# Designing a nanobody against a DUF1433 protein

The target is a DUF1433 domain-containing protein from Paenibacillus: MRYPTQTPVGNRNIRLLKYFSLLLLTLCTVTIATGCGGLSDKEAKTFYKKAIPIGQKYFQEHYDAEIIFTDYDINMPNSSTMFLYGYVKNDQTINISLSLDIPSMEIRSAKGPEDFIKKRIQ

The starting nanobody, numbered sequentially rather than by an antibody scheme: EVQLQASGGGLVQAGGSLRLSCAASGRTSRIGVMAWFRQAPGKEREFVTAIYLLVGITSYTDSVKGRFTISRDNAKNTVYLEMNSLKPEDTAVYYCATRPRGSGGNIFVPSQYQYWGQGTQVTVSS

Predicted starting complex, target first:
Amino acid sequence: MRYPTQTPVGNRNIRLLKYFSLLLLTLCTVTIATGCGGLSDKEAKTFYKKAIPIGQKYFQEHYDAEIIFTDYDINMPNSSTMFLYGYVKNDQTINISLSLDIPSMEIRSAKGPEDFIKKRIQ
Amino acid sequence: EVQLQASGGGLVQAGGSLRLSCAASGRTSRIGVMAWFRQAPGKEREFVTAIYLLVGITSYTDSVKGRFTISRDNAKNTVYLEMNSLKPEDTAVYYCATRPRGSGGNIFVPSQYQYWGQGTQVTVSS
Repeated sequence: MRYPTQTPVGNRNIRLLKYFSLLLLTLCTVTIATGCGGLSDKEAKTFYKKAIPIGQKYFQEHYDAEIIFTDYDINMPNSSTMFLYGYVKNDQTINISLSLDIPSMEIRSAKGPEDFIKKRIQ
Repeated sequence: EVQLQASGGGLVQAGGSLRLSCAASGRTSRIGVMAWFRQAPGKEREFVTAIYLLVGITSYTDSVKGRFTISRDNAKNTVYLEMNSLKPEDTAVYYCATRPRGSGGNIFVPSQYQYWGQGTQVTVSS
């Protein structure tokens, strides 16, 4: 019992994989040449400055809290996620973080002490 | 991979002044916070002051506010502690310490700091 033989899809897929792999290699070499594994310091600071008011508004709206942001980090090269770090104004024992996607500035999650995070306002 | 050298301690009369220095070497680009702690004989190490290196925000324990000033020279990877109006209660070994960028932890807690200097003695006589 013979099924109809399909055209050799593997040939086309193998060629596309070759070009995709070559494209990935060239993209990798360009990023290595411009700053291995990430954004330049200037680009990162630009995203940080944009993210600060977004993060301040988020914690004010959802936690009724004013945050002083003090640092950032960027999870590269696997994702374009920025982390903001700060503390509640007038209580530096309450430390929080906020993750955002860049360049979209969409908030992913907030983290902090359990007693603080539980107080989230809908 | 970060080495800290604290210096500038000494003996001073009450009401006097001292300037401490903490010079960092090694992988200094990853330092997020530099802080001073102090330890008097028979007491636990306590927070004195810190500076967030990125933003320049400072924090002080209440007993030193208005008397002590932390500052930074990022070009030299050094922080300074100006201590004015010194009291006998300020007598301690002063330690500088660092915490990496992105750590997000409580700056007042010694266990949040990974690298420590050897300390410098400050003695304030009556």

Every structure here is computed, not measured, as is every call on whether binding rises, falls or holds.

## CDR2 and the target's strands

Per the model, Y52W probably impairs recognition of the target. The binder's Tyr52, in CDR2, rests against the target's Thr70 and Tyr87, and tryptophan does the same. The larger ring finds no new partner, and the contacts don't explain the loss. The starting design remains the template, the best design so far.

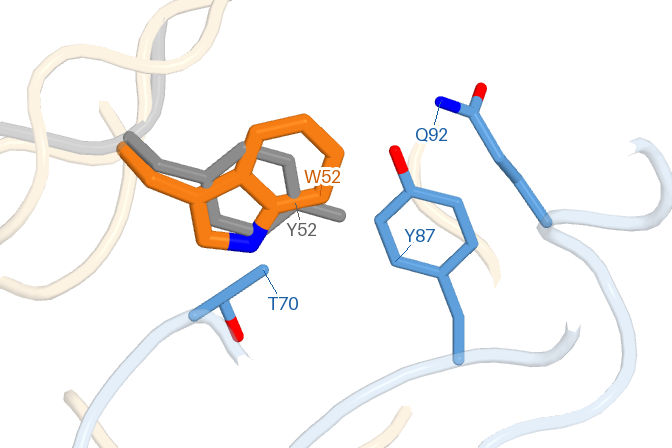
Y52W beside the target's Thr70, Tyr87 and Gln92, with the old side chain gray, the new one orange and target residues blue. Dashes in these pictures mark polar contacts in a single prediction; the description keeps to bonds found in a majority of the models.

For I57W, the prediction is a large setback. The binder's Ile57 only grazes the target's Ile68, Thr70 and Tyr87, and with tryptophan there the complex cannot be modelled reliably. A light contact may not mean there is room for a big ring.

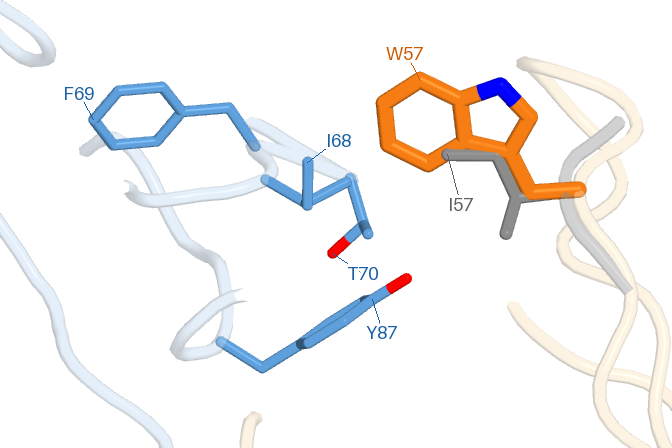
I57W laid onto the earlier pose, near the target's Ile68, Phe69, Thr70 and Tyr87.

## CDR3 and the neighbouring CDR2 contacts

G104N comes out as a predicted gain. In CDR3, Gly104 hardly reaches the target's Tyr85 and Asn95. Asparagine lies against both and forms a hydrogen bond to the backbone of the target's Ile96. A small amide seems well suited to this spot, offering both surface contact and a partner for exposed backbone. This mutant becomes the template.

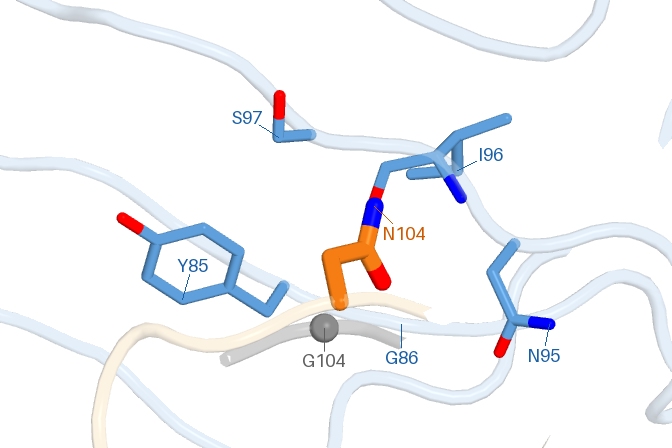
G104N with the target's Tyr85, Asn95 and Ile96.

After Y52L+R101F+S103N, the binder is expected to hold on far more loosely than the template. Its Arg101 had formed a salt bridge with the target's Asp71 and a hydrogen bond to the backbone of Tyr72. Phenylalanine can do neither, and leans on the target's Lys45, Tyr48 and Tyr72. The binder's Leu52 keeps Thr70 but loses Tyr87, while its Asn103 gains a backbone hydrogen bond to Asp71.

The pose shifts too, with the binder's Arg30 trading its salt bridge to the target's Asp73 for one to Asp41. Removing a positive charge from this acidic patch is a plausible cause, though none of the replacements is isolated.

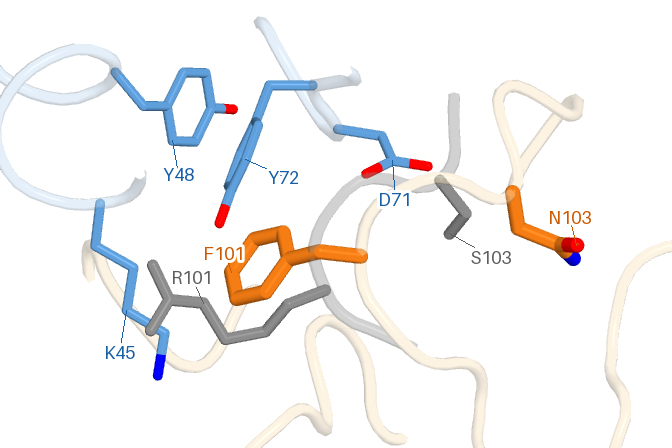
R101F+S103N near the target's Lys45, Tyr48, Asp71 and Tyr72, with the old binder laid onto the new pose.

The model suggests that S59N weakens recognition. Serine and asparagine at this CDR2 position both form a hydrogen bond with the target's Gln92, so the contacts leave the drop unexplained.

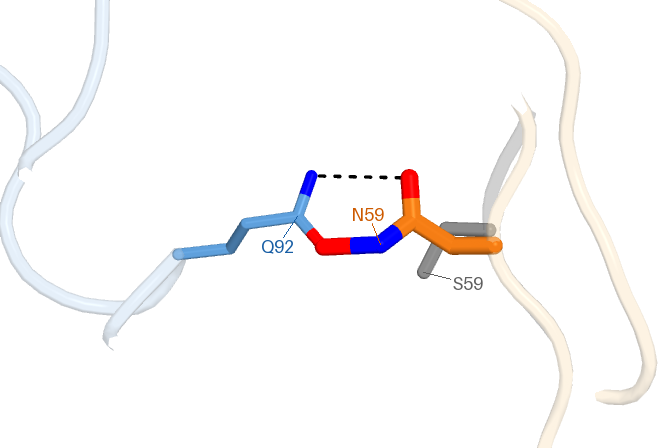
S59N beside the target's Gln92.

G102E is a predicted setback. The backbone of the binder's Gly102 forms hydrogen bonds with the target's Asp71 and Tyr85. Glutamate loses both and brings a negative charge close to the target's Asp73, while the binder's Asn104 slips off Asn95. Charge repulsion and the loss of glycine's flexibility may both contribute.

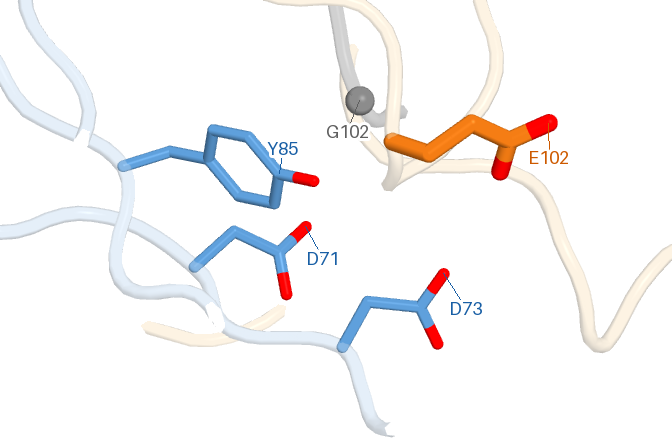
G102E with the target's Asp71, Asp73 and Tyr85.

The computed verdict on L54N+G102N+S103G is a heavy loss. The binder's Leu54 sits against the target's Tyr48, Asp71 and Tyr72. Asparagine keeps Asp71 and bonds to the backbone of Thr70, but gives up both aromatic rings, which probably favor a hydrophobic neighbour. In CDR3, Asn102 touches the target's Tyr85 without glycine's hydrogen bonds, and Gly103 makes little contact. The binder's Asn104 also loses its hold on Tyr85 and Ile96.

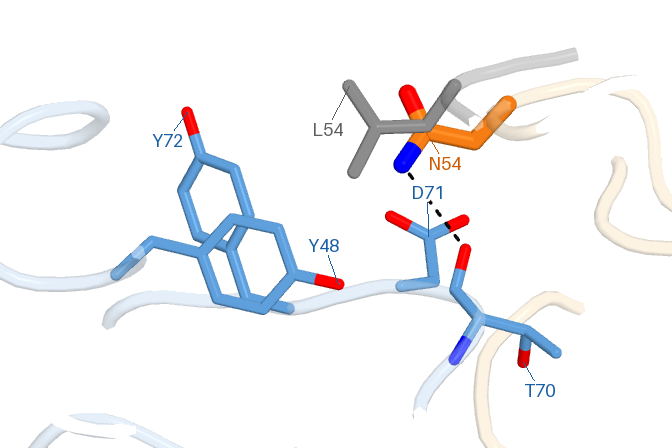
L54N among the target's Tyr48, Thr70, Asp71 and Tyr72.

With I57V+S103R+G105S, the modelled grip is much weaker than the template's, and the binder adopts a different pose. Its Val57 now meets the target's Phe83, and its Arg103 merely brushes Tyr72, Asp73 and Ile74. The backbone hydrogen bond from the binder's Gly105 to the target's Asn95 is gone, with serine skimming Met76 instead. No single replacement can be blamed.

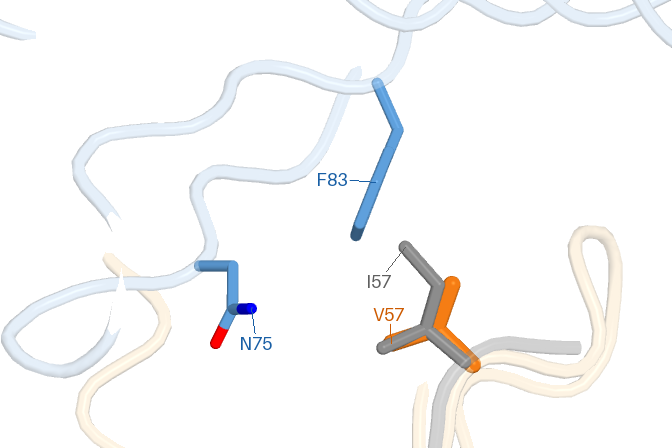
I57V near the target's Asn75 and Phe83, with the old binder laid onto the new pose.

## Around the target's Thr70 and Tyr85

Per the model, G32A+V55T+R99Q probably enhances recognition. In CDR1, Ala32 lightly touches the target's Asp71, where glycine had no steady contact. In CDR2, Thr55 rests on the target's Thr70 as valine did, adding a hydroxyl to a similar shape. Neither arginine nor glutamine at binder position 99 has a lasting partner on the target.

The binder's Gly102 even loses its hydrogen bond to Asp71, and its Asn106 eases off the target's Thr93, so the contacts don't account for the gain. All three replacements go forward into the new template.

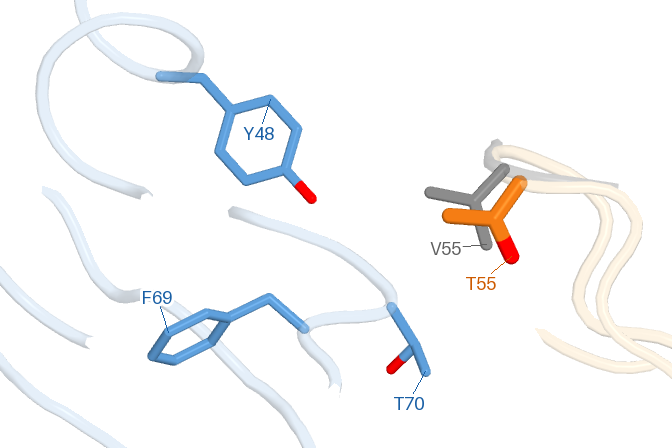
V55T beside the target's Tyr48, Phe69 and Thr70.

N104F+I107L+F108L amounts to a large predicted setback. The binder's Phe104 spreads over the target's Tyr85, Asn95, Ile96 and Ser97, but lacks asparagine's hydrogen bond. Leu107, like isoleucine, only grazes the target's Gln92. The binder's Phe108 had covered Gln92 and Thr93, and leucine holds neither. Broader contact at one spot apparently fails to repay the losses.

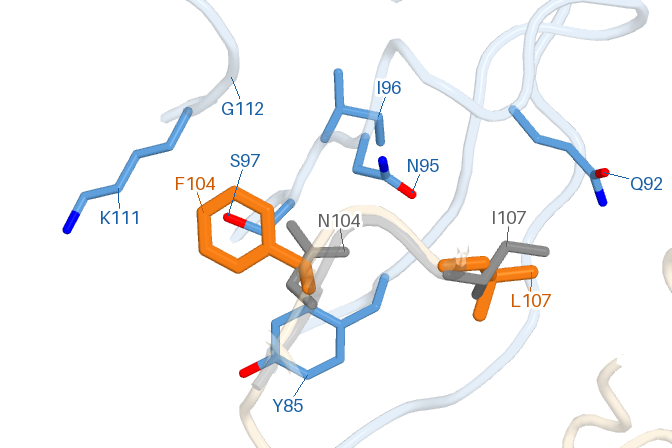
N104F+I107L near the target's Tyr85, Gln92, Asn95, Ile96 and Ser97.

For I57K+G102Y+G105K, the model returns a steep loss and no trustworthy pose. All three original residues touch the target lightly: Ile57 along the strand from Ile68 to Thr70 and at Tyr87, Gly102 at Asp73 and Tyr85, and Gly105 at Asn95. Large side chains in place of two glycines may crowd the interface or reshape CDR3.

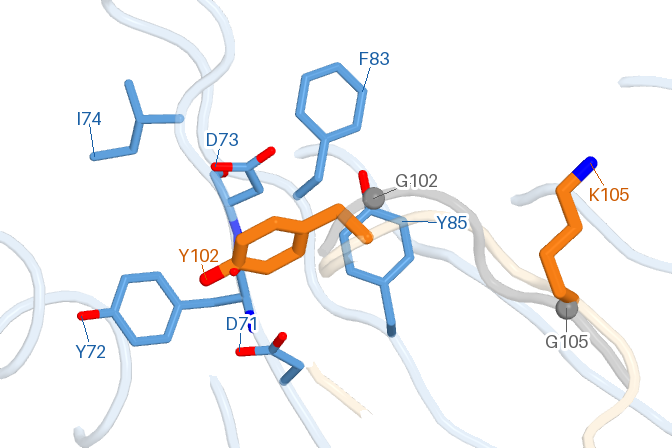
G102Y+G105K laid onto the earlier pose, near the target's Asp71, Asp73, Phe83 and Tyr85.

After T55N, the binder is predicted to hold on about as tightly as the template. Asparagine exchanges threonine's contact with the target's Thr70 for a hydrogen bond to the backbone of Phe69. It looks like an even trade, and the template keeps Thr55.

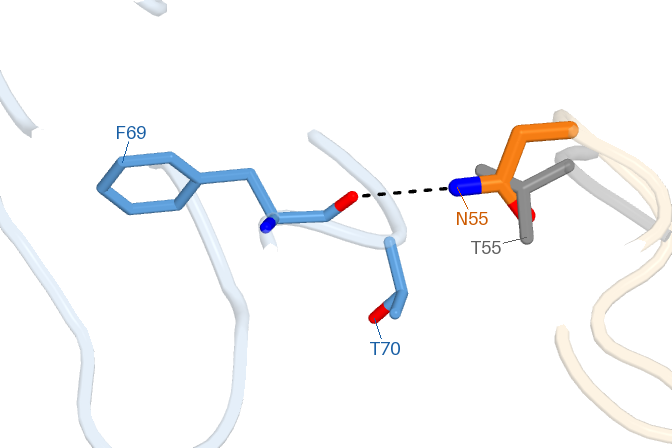
T55N with the target's Phe69 and Thr70.

## From Asp71 to the target's Gln92 loop

R101L+G105I+N106F probably impairs recognition severely, according to the model. The binder's Leu101 lies against the target's Asp71 and Asp73, but offers these acids no opposite charge and loses the hydrogen bond to Tyr72. Ile105 stays at the fringe of the target's Asn95, while Phe106 settles onto Thr93. Meanwhile, the binder's Phe108 loses Thr93, and its Asn104 loses Tyr85 and Ile96. Hydrophobic bulk seems a poor substitute for these polar contacts.

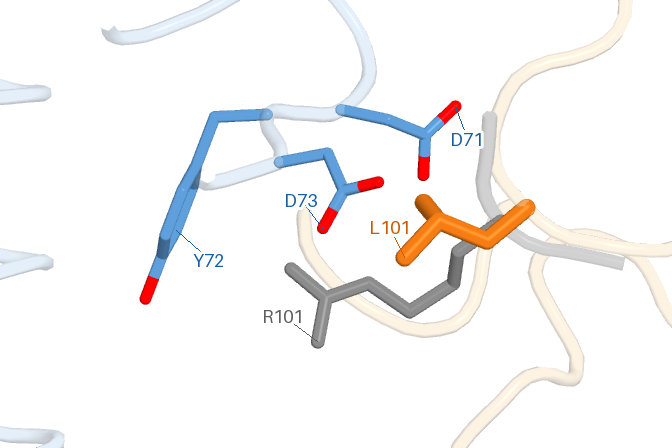
R101L beside the target's Asp71, Tyr72 and Asp73.

The predicted result of N106I+I107L+F108P is a setback. None of the new residues holds a steady contact, so Phe108's cover of the target's Gln92 and Thr93 disappears along with its neighbours' lighter touches. Elsewhere, the binder's Ile57, Thr58 and Arg101 gain contacts with the target's Tyr87, Gln92 and Asp73, respectively. These apparently do not compensate, as its Tyr52 leaves Tyr87 and its Ser59 and Arg101 each lose a hydrogen bond.

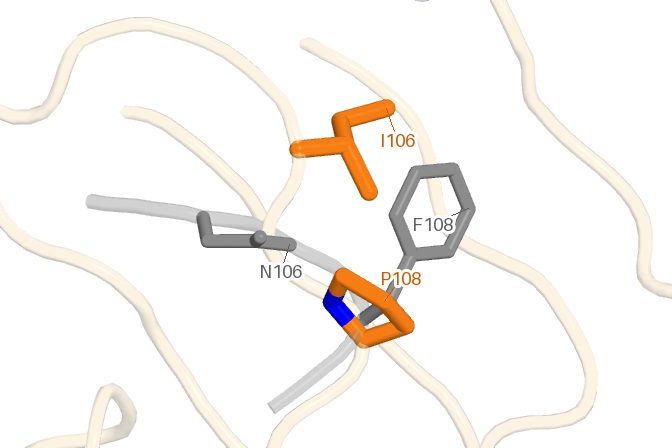
F108P and N106I, with the old binder laid onto the new pose and no target residue close enough to draw.

T55V+N104G+I107V earns a neutral verdict from the model. The binder's Val55 still rests on the target's Thr70, and Val107 still grazes Gln92. Returning to Gly104 gives up the close contact with the target's Tyr85 and the bond to Ile96, while the binder's Tyr52 gains a hydrogen bond to Gln92, perhaps compensating. Asn104 helped earlier but appears dispensable in this combination. The template stays as it is.

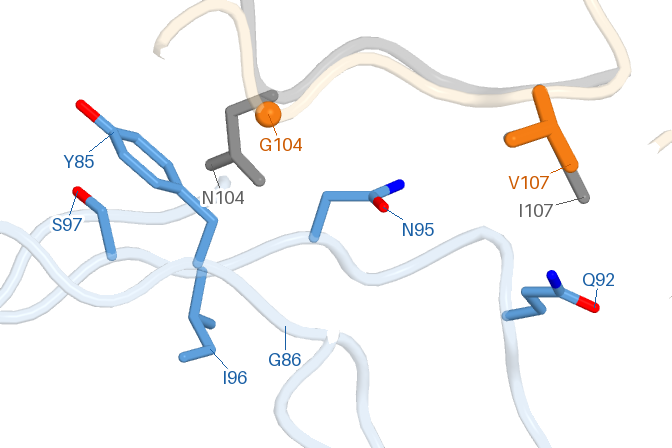
N104G+I107V near the target's Tyr85, Gln92, Asn95 and Ile96.

With T55I, the binder's expected hold is looser than the template's. Isoleucine meets the target's Thr70 just as threonine does, so the contacts give no clear reason. Since valine and asparagine appear tolerated, the extra hydrophobic bulk may be unwelcome.

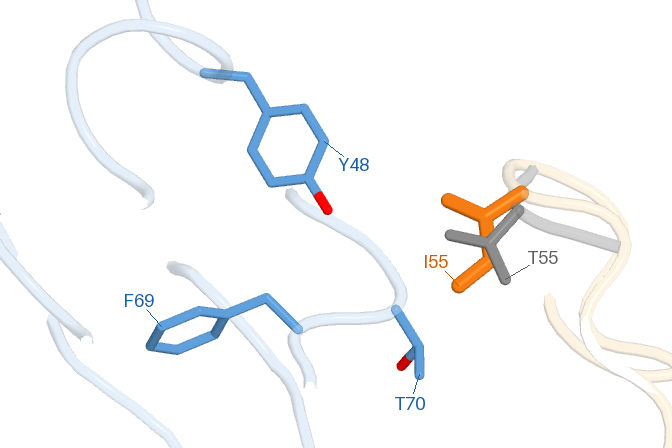
T55I beside the target's Tyr48, Phe69 and Thr70.

## The whole interface

The best design carries G32A+V55T+R99Q+G104N and is predicted to bind far better than the start, with a confidently modelled interface: EVQLQASGGGLVQAGGSLRLSCAASGRTSRIAVMAWFRQAPGKEREFVTAIYLLTGITSYTDSVKGRFTISRDNAKNTVYLEMNSLKPEDTAVYYCATQPRGSNGNIFVPSQYQYWGQGTQVTVSS

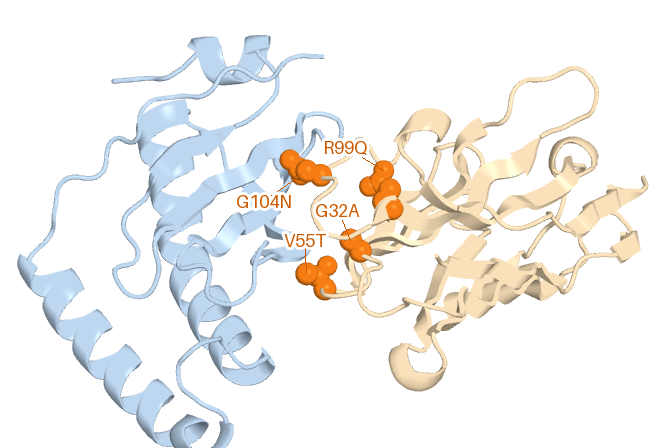
The final complex, with the target pale blue, the binder pale orange and side chains that differ from the start as orange spheres.

The predictions favor positive charge facing the target's acidic strand, with the binder's Arg101 paired to Asp71 and its Arg30 to Asp73. Around that, they favor hydrophobic and aromatic cover: the binder's Leu54 against the target's Tyr48 and Tyr72, its Tyr52 against Thr70 and Tyr87, and its Phe108 over Gln92 and Thr93. The evidence for Arg101, Leu54 and Phe108 comes from combined mutants, and Arg30 is never replaced.

Small side chains suit the remaining contacts: the binder's Ser59 at the target's Gln92, threonine or a similarly compact residue at binder position 55, and Asn104, helpful though not essential, at the backbone of the target's Ile96. The predictions argue against tryptophan at binder positions 52 and 57, isoleucine at 55, a negative charge near the target's Asp73 and, more tentatively, replacing the binder's Gly102 or Gly105.